Designing a minibinder against primosomal replication protein N

The target, from a Betaproteobacteria bacterium: MGPESNSVSLQAVLLSMQSLRYTPGGVAMIDAVLSHRSTQREGGHPRQVELDMSARFADRAAEQLSRTPLGSVLRVQGFLAPRRRGSKSVLLHVTEFQQDPTPASLSGSV

The starting 80-residue binder: SDEERERRRAFFRRAARVLKALLKEAVRTGDVEEAKRRFRAYVREQGGTDEQAEQSMAGYKHYEKDYGDPDFPSVALLYQ

Modelled complex:
Amino acid sequence: MGPESNSVSLQAVLLSMQSLRYTPGGVAMIDAVLSHRSTQREGGHPRQVELDMSARFADRAAEQLSRTPLGSVLRVQGFLAPRRRGSKSVLLHVTEFQQDPTPASLSGSV
Amino acid sequence: SDEERERRRAFFRRAARVLKALLKEAVRTGDVEEAKRRFRAYVREQGGTDEQAEQSMAGYKHYEKDYGDPDFPSVALLYQ
């Protein structure tokens, strides 16, 4: 079994999205920018990470995204691929995502 | 639903085949605006909206930018 793993999970803010389009194969597509900010550990030390990630949502995920407000916090799952054959630029291809609840009120209003 | 999604996919797949044929003719005639007008009319005739025609043309344009279509060497006619 060769290396088949290509999996990315990211929590990010939906900064922007392009208009919905349909490929010649009839597949719905939206390109978007996801903004991620976190502190990670690297070699035992904290590292600030600021990342604006180009993402492509297809088919069911594109239709779902078209109904998602900008500024929403998303947890996305997907894989990386070159923007086009031979490109050094990569896109995150989102296969599924969930919108985090935006706390208008924490459930602690007991 | 899945059925609605499959129906939309089939609709846009057929639309893309028509668009390709119209753009091939536009390469010969030099009249891309006529090709776009006829495409929009086709989409309306099939029960689609003007927005769907634009979505189809944008998807075709984006596909060439990202992947190149060796069978249709010039989608530049859709760039304005």

The site centres on target loop residues R21 to G26, flanked by the charged target residues R56, D59, R60 and E63. The binder meets it with helices 1 and 3. Every structure and binding effect here is computed, and none is measured.

Each mutant is compared with the working design, initially the starting binder, and its changes are kept only if it does better. Residues belong to the binder unless marked as the target's.

1. Q: R13 (helix 1) grazes target P24 to G26, A16 (helix 1) rests on target P24, and S56 (helix 3) brushes target Y22. Is R13E+A16S+S56V positive, negative or null for affinity?

A: Strongly negative, by prediction. No reliable bound arrangement emerges. Reversed charge, added polarity or branching beside the loop could each be responsible.

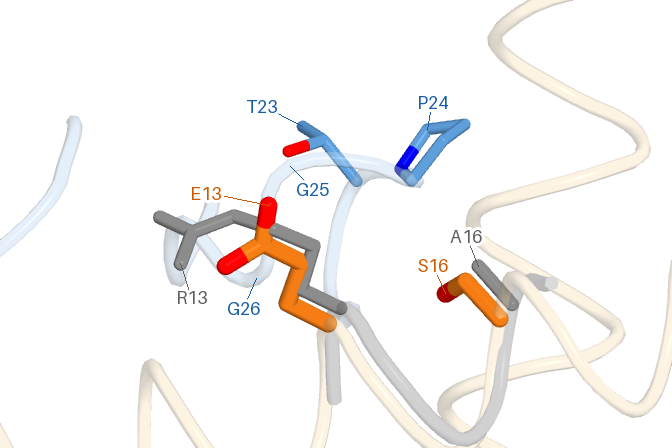
R13E+A16S near target T23 to G26, with old side chains gray, new ones orange and target residues blue. Here and below, any dashes link polar atoms that lie close in one sampled model; the text counts only contacts that most of the models share.

2. Q: Q55 (helix 3) lies against target Y22, and their backbones share a hydrogen bond. Does Q55E compromise recognition?

A: Yes, predicted recognition suffers. E55 keeps both interactions and also touches target L20, so lost contacts are not the explanation. Partly burying a charge may be costly.

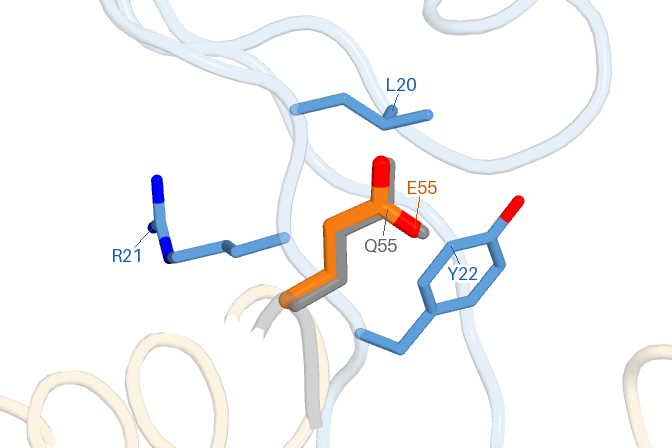
Q55E beside target L20, R21 and Y22.

3. Q: F12 (helix 1) covers target Y22 and G26. Does F12K make a better or a worse binder?

A: A much worse one is predicted, with no dependable placement on the target. Charged, flexible lysine probably cannot replace a ring against the target's tyrosine.

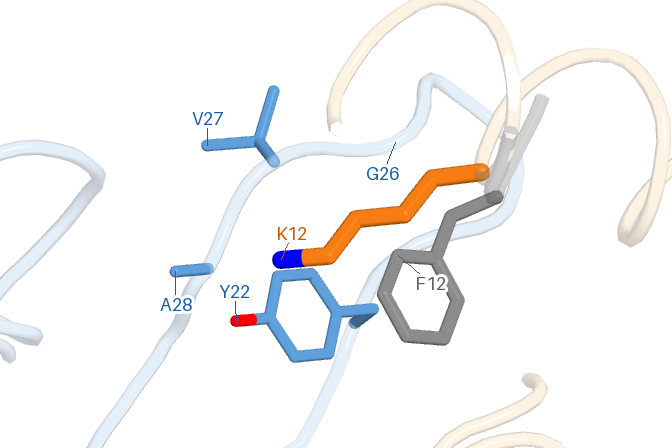
F12K overlaid on the working design's pose, with target Y22, G26, V27 and A28.

4. Q: R9 (helix 1) leans on target G26. How does R9P rate for affinity?

A: Sharply negative, as modelled, and the complex becomes uncertain. Proline lacks the backbone NH a helix needs, so it probably distorts helix 1 besides removing arginine's contact.

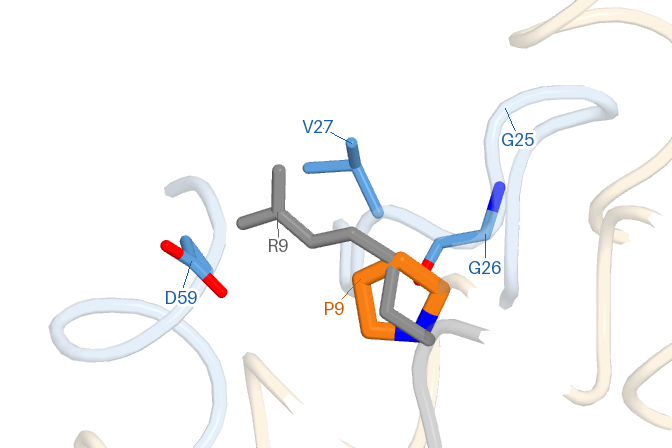
R9P overlaid on the working design's pose, with target G25, G26, V27 and D59.

5. Q: F12 touches target Y22 and G26, H62 (helix 3) meets target R21, and loop residue D71 has no lasting contact. Does F12Y+H62A+D71F compromise recognition?

A: No, predicted recognition is about unchanged. Y12 keeps target Y22 but loses target G26, while A62 still reaches target R21. Retaining a ring at 12 may be enough.

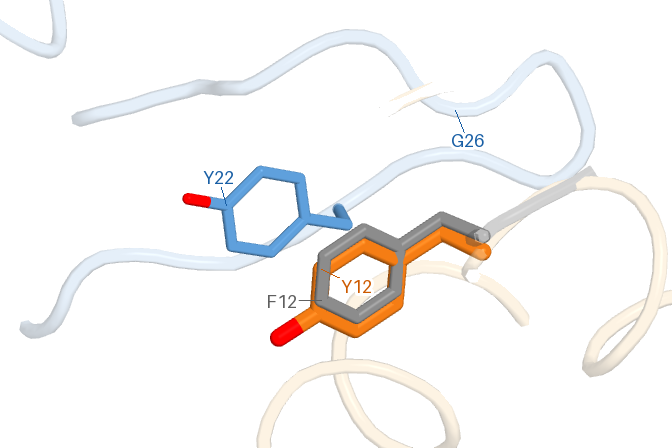
F12Y beside target Y22 and G26.

6. Q: E64 (helix 3) has no regular partner on the target. Is the binder better or worse with E64M?

A: Better, by prediction, and this becomes the working design. M64 has no regular partner either, so contacts do not explain the gain. Methionine may help the binder's own fold.

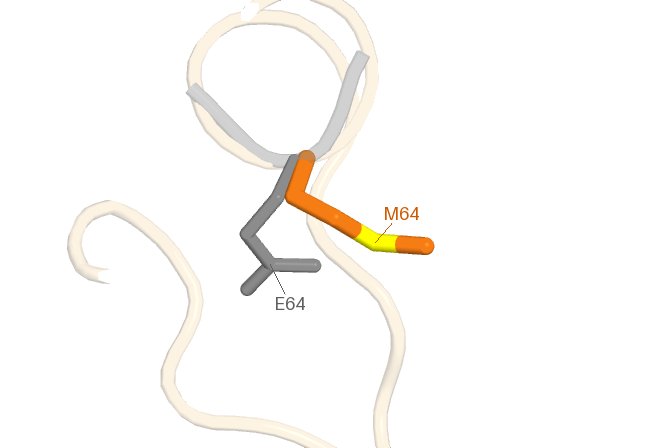
E64M, with no target residue close enough to draw.

7. Q: D2 (helix 1) makes no lasting contact, R13 now lies on target G25, and Y63 (helix 3) covers target P24. Is D2R+R13Q+Y63L positive, negative or null for affinity?

A: Negative, as computed. Q13 stays on target G25 and hydrogen-bonds to its backbone, L63 retains target P24, and R5 gains contact with target E63. These contacts leave the decline unexplained.

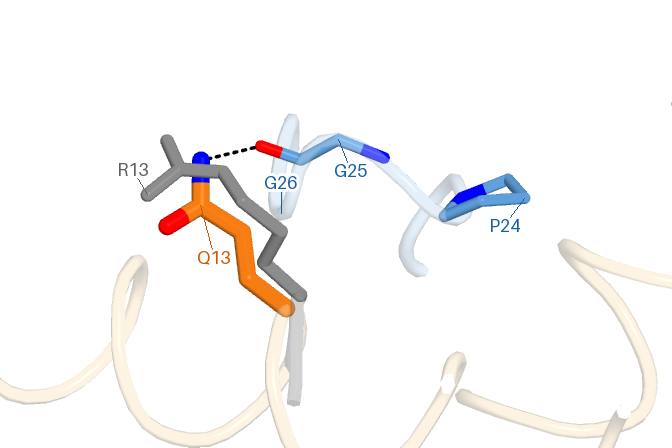
R13Q beside target P24, G25 and G26.

8. Q: R9 touches target G26 and now forms a salt bridge with target D59. F12 meets target Y22, and D66 (helix 3) pairs with target R56. Does R9Y+F12S+D66A compromise recognition?

A: Yes, severely, and no convincing complex is predicted. Stripping out the salt bridges and the ring at 12 together probably removes too much support.

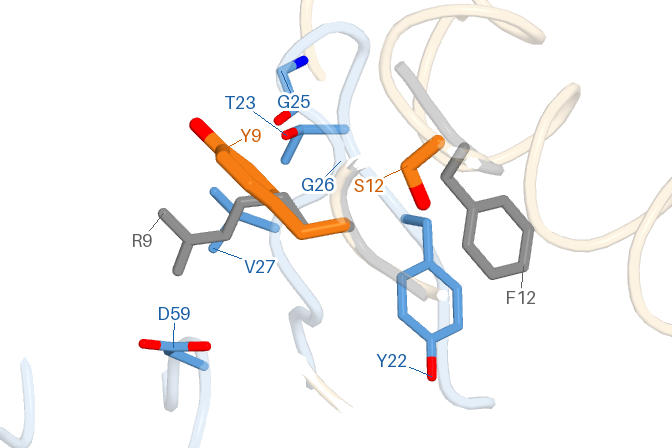
R9Y+F12S overlaid on the working design's pose, with target Y22, T23, G25 to V27 and D59.

9. Q: F12 sits on target Y22, G59 (helix 3) skims target R21 to P24, and Y63 covers target P24. Does F12Y+G59R+Y63F make a better or a worse binder?

A: Far worse, by prediction, with no settled binding position. Since F12Y is tolerated in mutant 5, suspicion falls on arginine crowding the loop, though it is not tested alone.

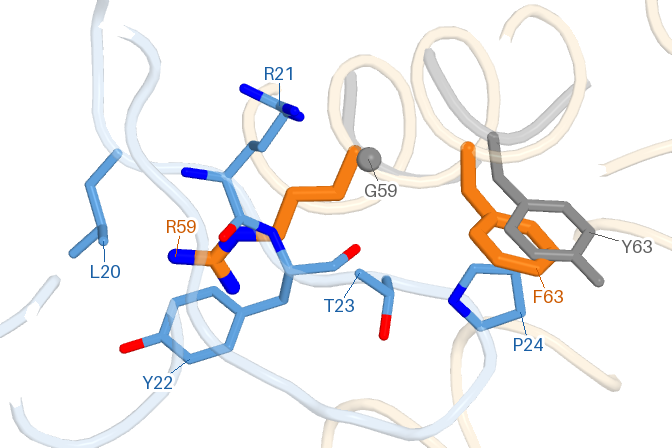
G59R+Y63F overlaid on the working design's pose, with target L20 to P24.

10. Q: Along helix 3, S56 brushes target Y22, Y60 presses on target P24, and H62 meets target R21. How does S56T+Y60Q+H62E rate for affinity?

A: Strongly negative, as modelled. T56 remains marginal, Q60 only grazes target Y22 and P24, and E62 keeps target R21 but approaches target D31. Lost ring packing and repulsion between acids may both contribute.

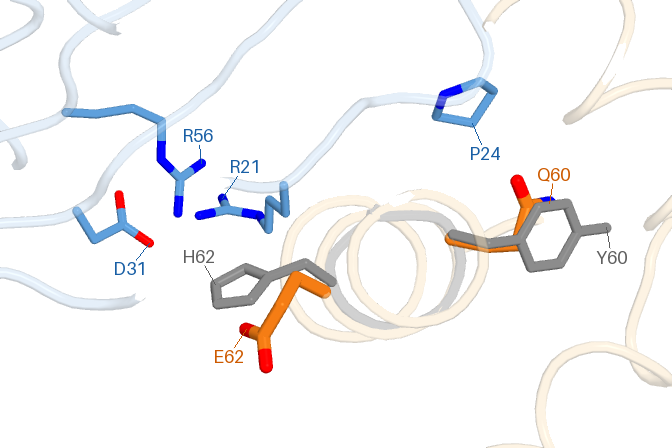
Y60Q+H62E with target R21, P24, D31 and R56.

11. Q: S56 brushes target Y22, H62 meets target R21, and K65 (helix 3) just reaches target R84. Does S56A+H62Q+K65L compromise recognition?

A: No, predicted recognition improves, and all three changes join the working design. The contacts stay much the same. Alanine and leucine may stabilize the helix, and losing lysine may ease repulsion from target R84.

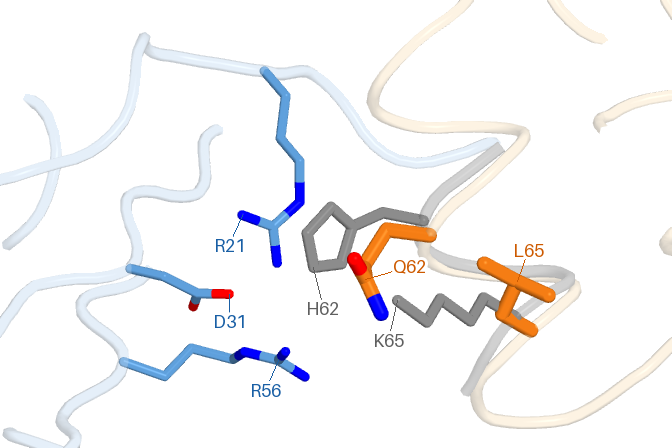
H62Q+K65L with target R21, D31 and R56.

12. Q: D2 now forms a salt bridge with target R60, while F12 and Y63 rest on target Y22 and P24 respectively. Is the binder better or worse with D2H+F12V+Y63V?

A: Much worse, as computed. H2 loses the bridge, although V12 touches target Y22 and G26, and V63 touches target T23 and P24. Valines may cover the loop less well and weaken the helices.

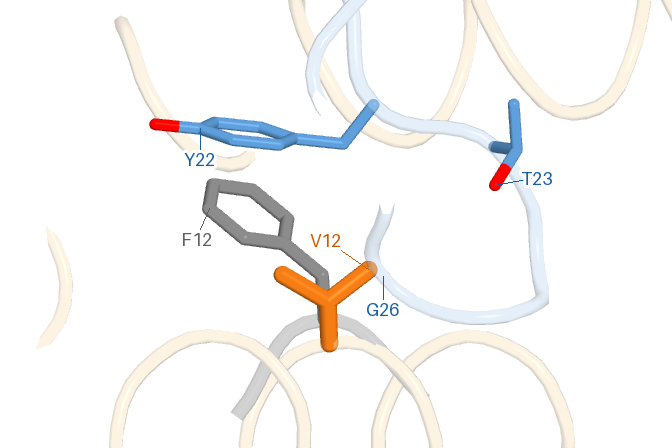
F12V beside target Y22, T23 and G26.

13. Q: Y67 (helix 3) has no consistent target contact. Is Y67F positive, negative or null for affinity?

A: Roughly null, by prediction, so Y67 stays. F67 makes no consistent contact either, suggesting that the hydroxyl matters little here.

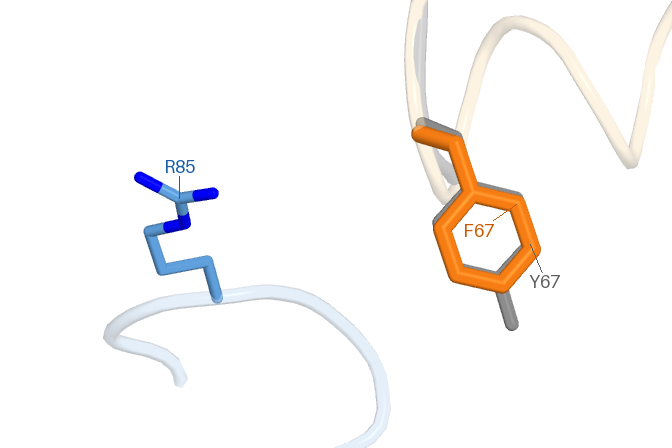
Y67F with target R85.

14. Q: G59 lightly touches target R21 to P24. Does G59E compromise recognition?

A: Yes, badly, and the modelled binder finds no reliable position. Both charges have now fared poorly here, which suggests a lack of room against the loop.

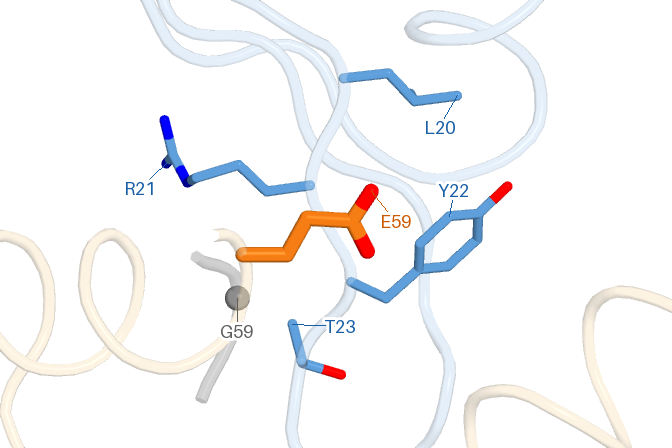
G59E beside target L20 to T23.

15. Q: D2 pairs with target R60, R9 engages target G26 and D59, and R13 lies on target G25, hydrogen-bonding to its backbone. Does D2G+R9Y+R13F make a better or a worse binder?

A: A far worse one is expected, and no trustworthy complex appears. The replacements cannot reproduce helix 1's salt bridges and that hydrogen bond, a likely combined cause.

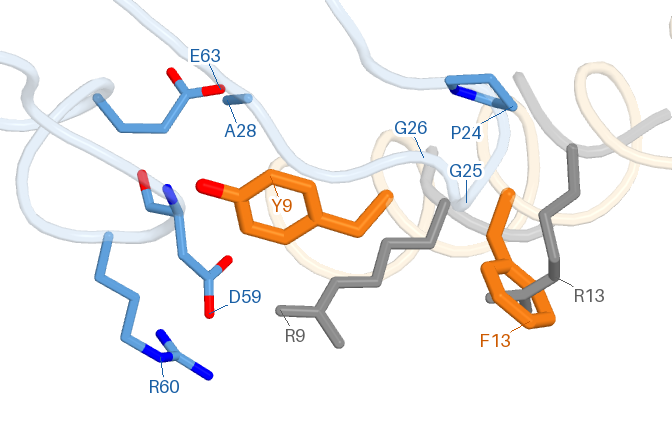
R9Y+R13F with target P24 to G26, A28, D59, R60 and E63.

16. Q: A15 (helix 1) and E54 (helix 3) lack lasting contacts, while Y63 covers target P24. How does A15V+E54R+Y63E rate for affinity?

A: Positive, by prediction, and the working design takes all three. R54 hydrogen-bonds to the backbone of target L20, binder E63 still touches target P24, and V15 stays unengaged. Arginine's reach may supply the gain, but no mutant isolates it.

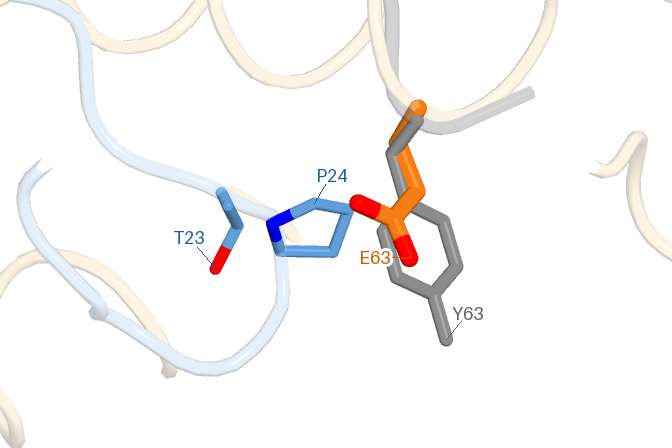
Y63E beside target T23 and P24.

17. Q: E6 (helix 1) has no stable partner on the target. Does E6A compromise recognition?

A: No, predicted recognition is essentially unaffected, and E6 stays. A6 also lacks a partner, and both residues suit a helix, which probably explains the tolerance.

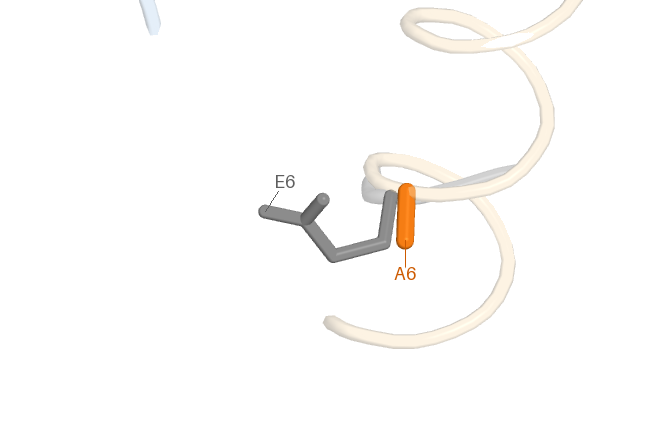
E6A, with no target residue close enough to draw.

18. Q: R9 engages target G26 and D59, G59 skims target R21 to P24, and Q62 rests on target R21. Is the binder better or worse with R9Q+G59V+Q62W?

A: Much worse, as modelled. Q9 keeps target G26 but trades the salt bridge to target D59 for a hydrogen bond. V59 presses on target T23 and P24, while W62 and binder E63 lose their contacts. Valine may wedge helix 3 away.

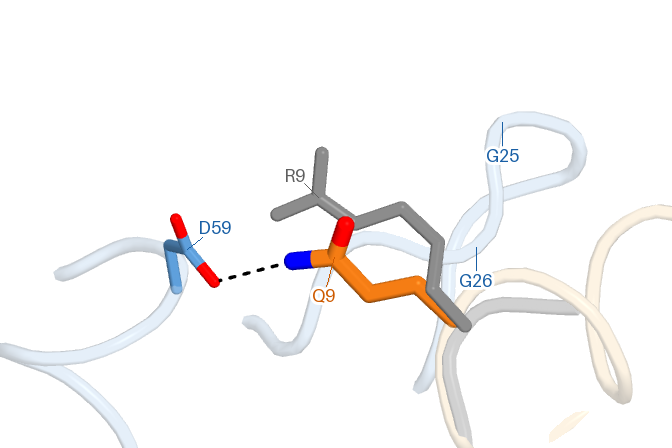
R9Q with target G25, G26 and D59.

19. Q: R5 (helix 1) bridges to target E63 while lying against like-charged target R60. A58 (helix 3) grazes target R21, and Y60 covers target P24. Is R5K+A58V+Y60K positive, negative or null for affinity?

A: Strongly negative, by prediction. K5 pairs with target D59 instead, V58 settles on target R21, and K60 merely brushes target Y22 and P24. As in mutant 10, losing the ring at 60 is a plausible but unproven cause.

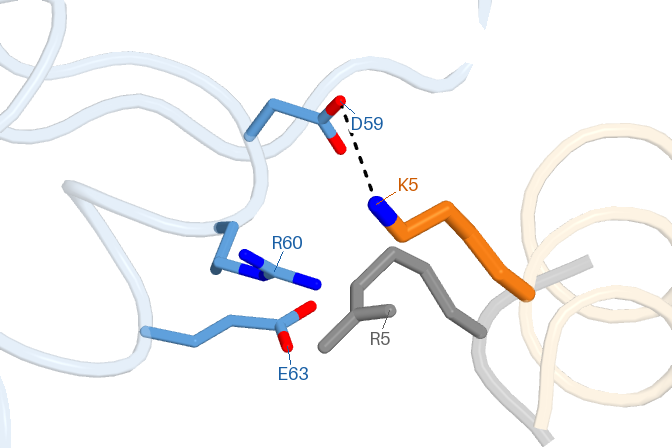
R5K with target D59, R60 and E63.

The best design is mutant 16, which carries A15V+E54R+S56A+H62Q+Y63E+E64M+K65L. It is predicted to be far better than the start, with a confidently modelled interface.

Its sequence: SDEERERRRAFFRRVARVLKALLKEAVRTGDVEEAKRRFRAYVREQGGTDEQARQAMAGYKQEMLDYGDPDFPSVALLYQ

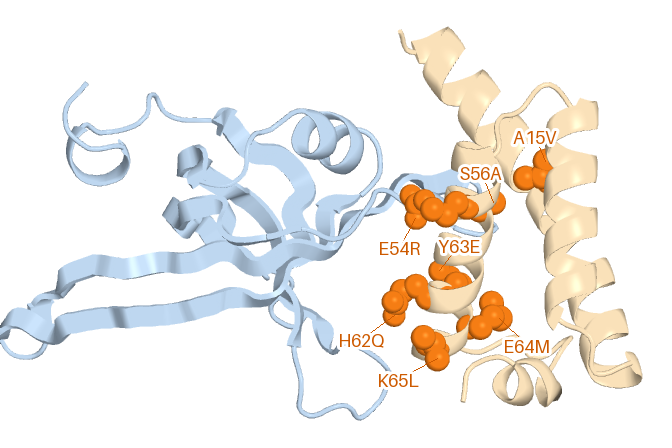
The final complex, with the target pale blue, the binder pale orange and side chains that differ from the start as orange spheres.

The predictions favor a binder that fits closely around the target loop. That means an aromatic ring at 12 against target Y22, glycine at 59, and neutral glutamine at 55, whose backbone bonds to target Y22. Evidence from combined changes also supports Y60 and A16 on target P24, R13 on target G25, and a long hydrogen-bond donor at 54 reaching target L20.

Around this core, the favored design pairs opposite charges: D2 with target R60, R5 and R8 with target E63, R9 with target D59, and D66 with target R56. Position 62 appears to suit a modest, neutral side chain against target R21, and 63 need not be aromatic. Methionine at 64 is favored despite having no lasting target contact.

The predictions argue against proline at 9, lysine at 12, glutamate at 55 and bulk at 59. Less directly, they also discourage other replacements of R9 and giving up the ring at 12 or 60.